# Minibinder designs against a Bacillota protein adenylyltransferase

Target protein adenylyltransferase: MNDKYVYPDSDVLQNKFDVKNQDKLERLERMLTGRRLIELFKDPLEGQFDLNHLQRIHSYIFQDIYEWAGELRTVNITKGNYFALHNVMVPYFEEHVTVPLHEEKFLEGVSGKSDLAQRMAIYFDHVNAAHPFREGNGRAQREFFRTLALRHGFQLDWSKASQEEMIESSKQALAKMDPTGLEEILYRCMYRV

Starting binder: MTFEEAVEKLRERAKKAGLEEQFEILKEFYKSYYFGDSLLEEFEDFLSFSDEEFEKRLRFASK

The predicted pose of the binder on its target:
């Protein structure tokens, strides 16, 4: 994306270390975000599962590498998928995630693994479609839903899924309004603690 | 190598350093955020660390 987030004539994201090599940035980002994710693993951020909660998660994960950590994107993302346009992303998230999740009282009436996976797949799809950040949406989203699953006594083991199958299932949900692939992945990854 | 092979190599390395419990905690952390194919890459990188760096990472994860 040729935008204000990258260095001139480059696809490399501007960052706090002025690293302009993509491979070096990826390694640095993994190291710095990994430290913050370990902290969240031990002590999740509490919140109301609204956009602000997701922003606080993103800010926490990326605070050491990007000045824009936790900030909503101000550009559209057109590569590979039809994510929400940035000017309507906030109302989209409110309408399809925040309000319905609150109305279901954060899924408190859902008691079984199968039912939880089904319900979470719907919200997982909508958060992905909103795609609120310039980068780092995946990790922020996985922490968001890890926190939700924990409320129900479940953990998520993503090592049981591949990135390729997650991408394909997400495309199916976006393109065909069919989250059954995501549901199957969530069911397979979910386990009671 | 397979993910399981990488796990066993890392477990044995951690065991030799007296940090096996810390490795199990770190393994659970990685499974909570990373897909299997990406996780193998992370573990291969982890195997490449010096003993000093390897042990620092394990101790941080267990705090």

All structures and outcomes described here are model predictions rather than laboratory measurements.

## L26F and S32D

With L26F and S32D, the binder's predicted affinity falls sharply. In the parent sequence, helix 2 places L26 just within reach of target I38 and S32 against target F41. The variant cannot be placed reliably on the target. A charged aspartate beside an aromatic ring may be costly, though the bulkier F26 could also contribute.

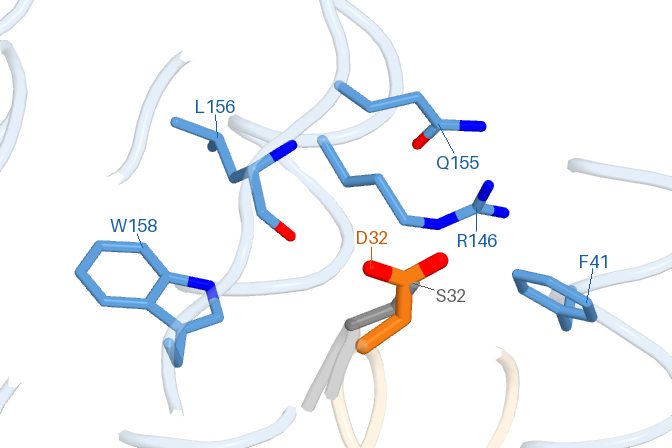
S32D overlaid on the parent pose near target F41, R146 and W158, with the old side chain gray, the new one orange and target residues blue. In every panel, a dashed line is a polar contact in that particular model; only those that persist from model to model count as bonds in the text.

## E28K and K63S

The combination of E28K and K63S outperforms the parent sequence in silico. Binder E28 only grazes target F41 and Y191, whereas K28 rests against F41, plausibly through its long aliphatic stem. At the C-terminus, serine stays as marginal to target K42 as lysine was, but removing a like charge may help. Binder A61 gains contact with target I38, while binder K31 loses its salt bridge to target D157. Both edits carry forward.

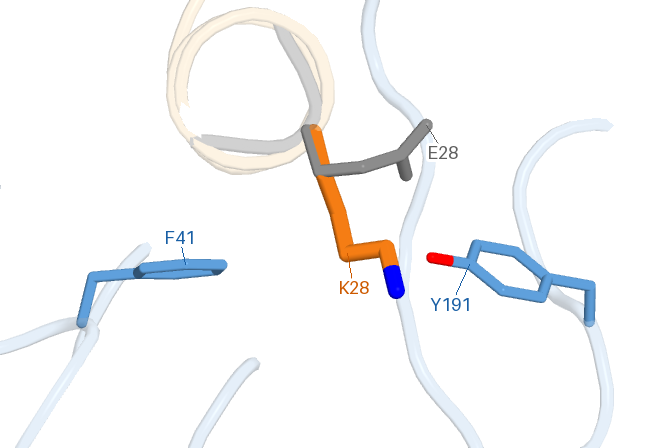
E28K with target F41 and Y191.

## S32D and Y34N

Pairing S32D with Y34N is expected to reduce affinity greatly. Binder S32 normally lies against target F41, and the backbone of loop residue Y34 hydrogen-bonds to that of target S159. Again, no reliable pose emerges. S32D is common to both such results, which casts suspicion on the aspartate without isolating it.

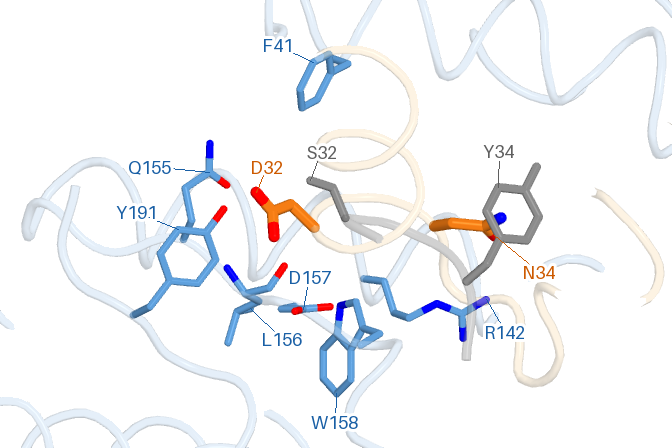
S32D and Y34N overlaid on the parent pose near target F41, R142 and W158.

## F35Y and F60R

F35Y with F60R leaves predicted affinity about the same. Binder Y35 keeps the phenylalanine's contacts, including target W158 and M166, and adds a hydrogen bond to target R142. In helix 4, F60 lies along target R35, I38 and E39, but R60 gives this up and puts a positive charge near R35. A gain and a loss may cancel. Neither edit is kept.

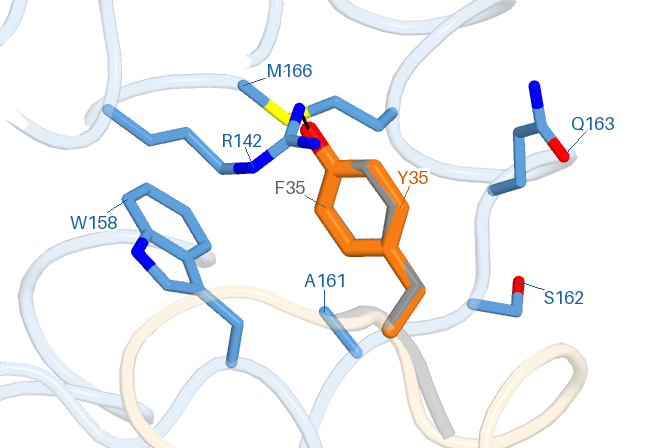
F35Y with target R142, W158 and M166.

## K31R and F35D

Together, K31R and F35D are expected to hurt. Binder R31 preserves the lysine's contacts and adds a salt bridge to target D157. D35, however, reaches only target S162 and Q163, losing R142, W158, A161 and M166. A short, charged side chain probably covers this largely nonpolar patch poorly. The parent sequence stays.

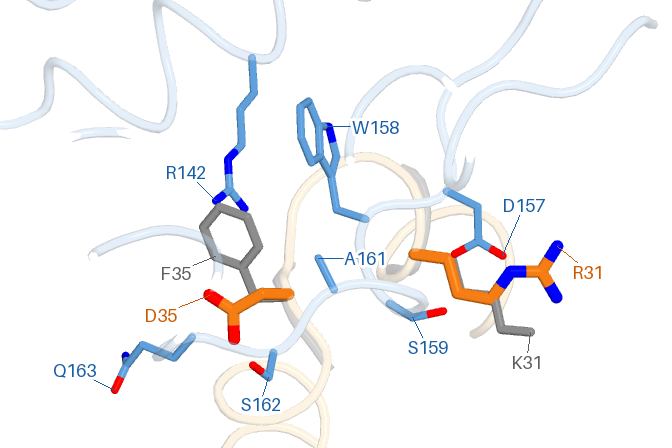
F35D and K31R with target R142, D157, W158 and Q163.

## F29A and D37N

F29A and D37N are predicted to be tolerated, with no net gain. Binder F29 spans target L37, I38 and F41. Alanine retains only F41, but binder L26 and Y30 now meet I38 and may compensate. In helix 3, N37 makes no lasting contact, whereas D37 touches target S162 and hydrogen-bonds to the Q163 backbone. The edits are dropped.

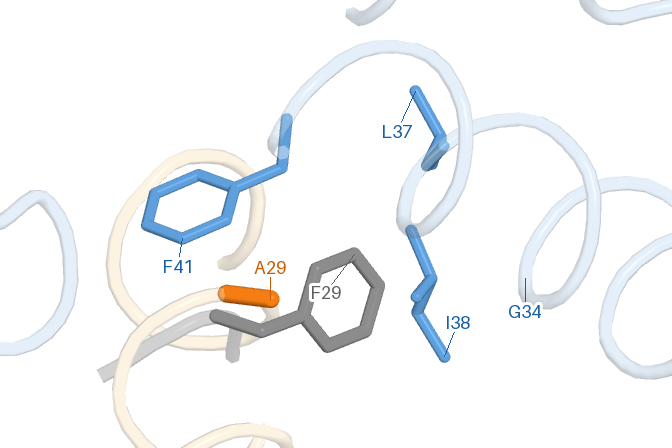
F29A with target L37, I38 and F41.

## F29M and F60E

Predicted affinity holds steady with F29M and F60E. Binder M29 keeps target I38 and F41 and trades L37 for K42, while binder L26 and Y30 again reach I38. Position 29 thus seems not to need a ring. E60 exchanges the phenylalanine's packing for a salt bridge to target R35, perhaps an even trade. The parent sequence is unchanged.

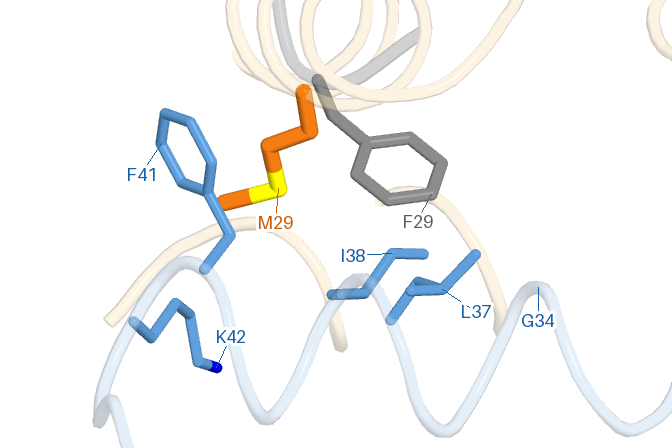
F29M with target L37, I38, F41 and K42.

## F29Y, L39T and S63M

The design carrying F29Y, L39T and S63M underperforms in silico. Binder Y29 meets the same target residues as phenylalanine, and M63 remains peripheral. The shorter T39 largely withdraws from target S159, and binder D37 loses its packing against target Q163. A looser helix 3 or a hydroxyl in a nonpolar site could be responsible. None of the edits is kept.

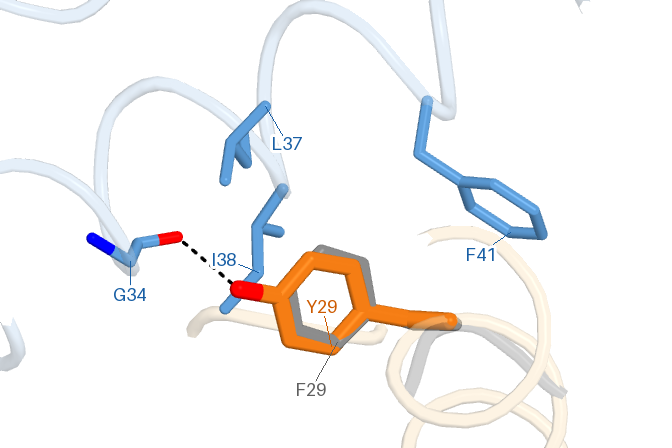
F29Y with target L37, I38 and F41.

## F29I and F35I

F29I and F35I are expected to enhance affinity greatly. Binder I29 holds target I38 and F41 but releases L37. I35 keeps target R142, W158, S162 and M166 while releasing A161 and Q163.

Their neighbors fill in: binder Y30 meets target I38, Y34 meets target L37, and Y33 hydrogen-bonds to the L37 backbone, although Y34 loses its backbone bond to target S159. Compact hydrophobic side chains may let helix 2 and the loop seat better. The credit cannot be divided, and both edits enter the parent sequence.

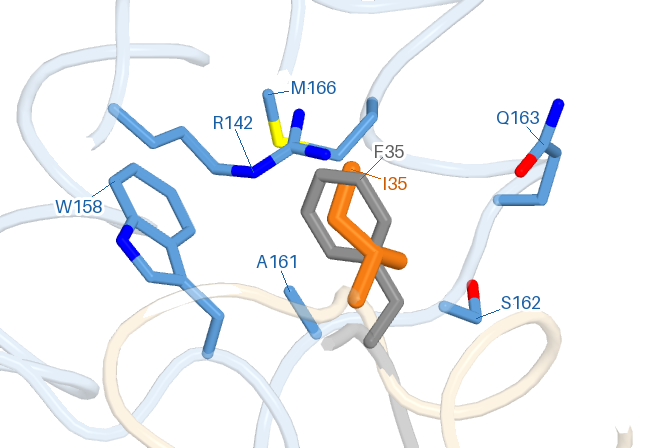
F35I with target R142, W158, S162 and M166.

## D37N and E42D

Predicted affinity drops steeply with D37N and E42D. Binder N37 loses the hydrogen bond to the target Q163 backbone, while D42 stays against target R30 and adds a salt bridge. The binder also repositions, pulling its K31 away from target D157 and W158. D37N was tolerated alongside F29A, so the cause may be the shorter side chain at 42 or the changed context. Both edits are discarded.

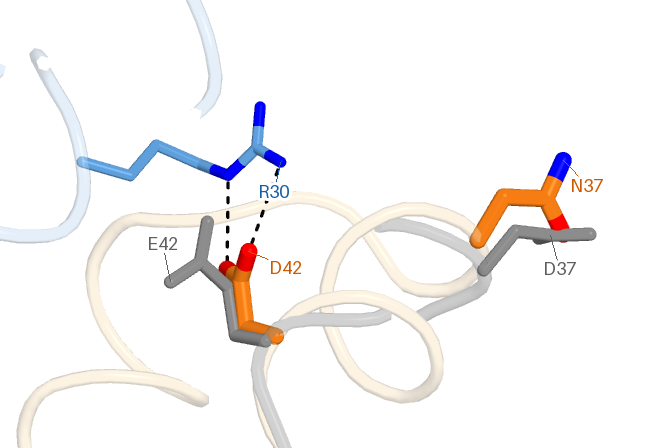
E42D and D37N with target R30, the old binder overlaid on the new pose.

## Y30F, G36E and S38E

Y30F, G36E and S38E are jointly predicted to be advantageous. Binder F30, lacking the hydroxyl, contacts target G34 as well as I38. At the start of helix 3, E36 adds contact with target S159 and keeps the glycine's backbone bond to A161, though not that to W158. Binder S38 hardly reaches target Q163, but the longer, acidic E38 forms a salt bridge with target R142. Binder Y34 also regains its backbone bond to target S159. Any of these may contribute, and all three edits carry forward.

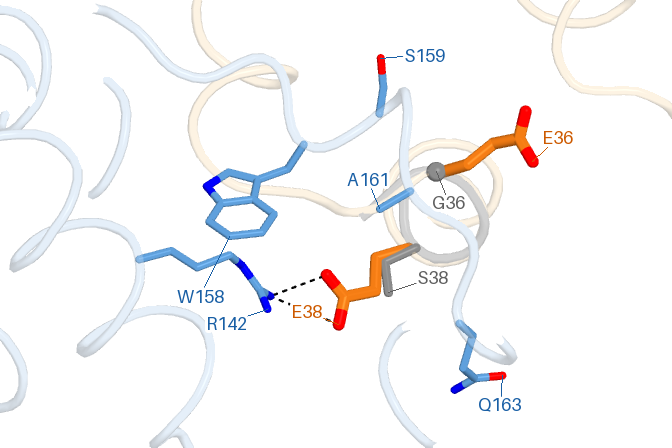
G36E and S38E with target R142, S159 and A161.

## F30Y, Y33V and I35Y

With F30Y, Y33V and I35Y, predicted affinity falls. Binder Y33 lies against target L37, F41, E143 and R146, hydrogen-bonding to the last two and to the L37 and F41 backbones. Valine keeps only the L37 contact and a bond from its own backbone to target R142. Binder Y30 loses target G34, while Y35 gains a hydrogen bond to R142. The lost Y33 network is a likely cause, though the other edits also undo parts of earlier favorable combinations. The parent sequence stands.

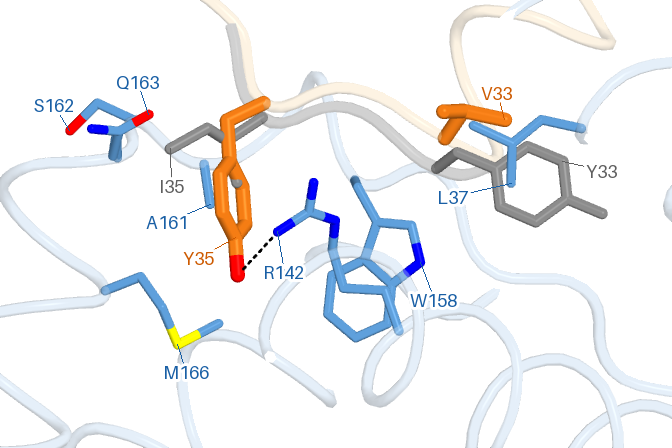
I35Y and Y33V with target L37, R142, W158 and M166.

## E36D, E42Y and A61D

The set E36D, E42Y and A61D is predicted to be severely damaging. Binder D36 keeps the backbone bond to target A161 but no longer reaches S159. Y42 adds contact with target M31 yet removes an acid beside target R30. D61 forms a salt bridge with target K42, but backbone hydrogen bonds from binder positions 60, 61 and 63 to that lysine disappear. These losses may outweigh the new contacts. The edits are not retained.

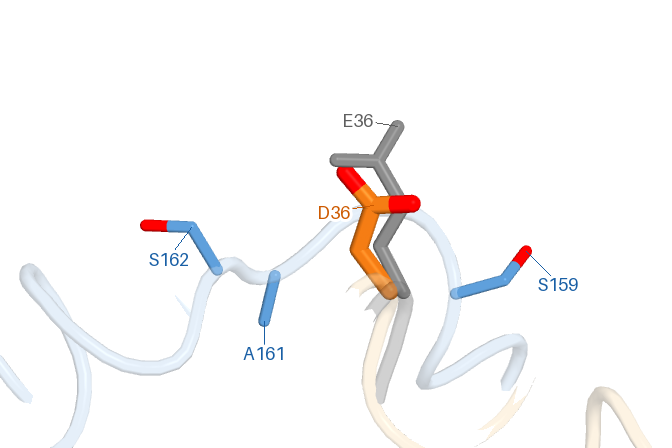
E36D with target S159, A161 and S162.

## I29V, K31Y and E38D

I29V, K31Y and E38D underperform by a wide margin in silico, and the complex is too uncertain to read. In the parent sequence, binder I29 covers target I38 and F41, K31 lies along target D157 and S159, and E38 pairs with target R142. Shortening positions 29 and 38 could weaken their contacts, and tyrosine removes a positive charge near D157, but these effects cannot be separated. None is carried forward.

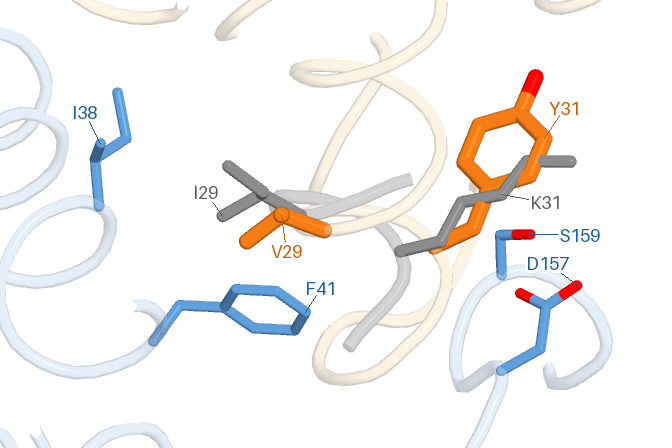
I29V and K31Y overlaid on the parent pose near target I38, F41, D157 and S159.

## Y33R, I35T and F60M

Y33R, I35T and F60M are expected to hurt badly, and the binder has no dependable placement. Arginine replaces the well-connected binder Y33 and would bring positive charge near target R142 and R146. T35 would add polarity beside target W158 and M166, while M60 removes a ring from target I38. Since other replacements of F60 were tolerated, positions 33 and 35 are the likelier causes. The parent sequence is retained.

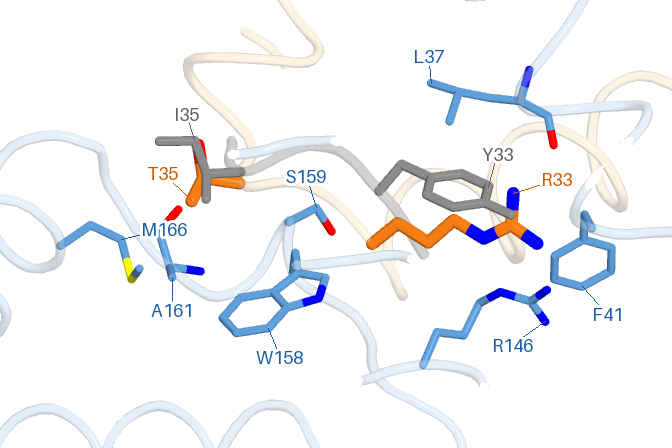
Y33R and I35T overlaid on the parent pose near target F41, R146, W158 and M166.

## What this target wants from a binder

The best design overall carries E28K, F29I, Y30F, F35I, G36E, S38E and K63S. It far outperforms the starting binder in silico, with a confidently modelled interface.

Final binder: MTFEEAVEKLRERAKKAGLEEQFEILKKIFKSYYIEDELLEEFEDFLSFSDEEFEKRLRFASS

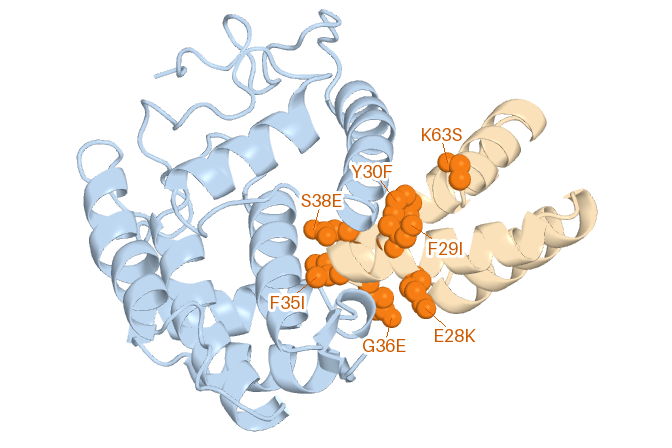
The final complex, with the target pale blue, the binder pale orange and side chains that differ from the start as orange spheres.

The predictions favor a core running from the end of binder helix 2 into helix 3. Binder I29 and F30 give nonpolar cover to target I38, with I29 and a small, uncharged S32 against target F41. Y33 combines ring packing with hydrogen bonds to target E143 and R146. Position 35 suits a hydrophobic side chain against target W158 and M166, with isoleucine in the best combination. Binder K31, Y34 and E36 pair their backbones with target W158, S159 and A161.

Around this core, the models favor acids facing target arginines: binder E38 at R142, and E41, E42 and D45 near R30. Binder position 60 is more permissive, while the C-terminal backbone hydrogen-bonds to target K42.

The predictions argue against aspartate at binder position 32, small polar residues at 35, replacing Y33, and shortening the glutamates at 36, 38 and 42, although each was tried only alongside other edits. An added salt bridge does not ensure higher predicted affinity when packing or backbone hydrogen bonds are lost elsewhere.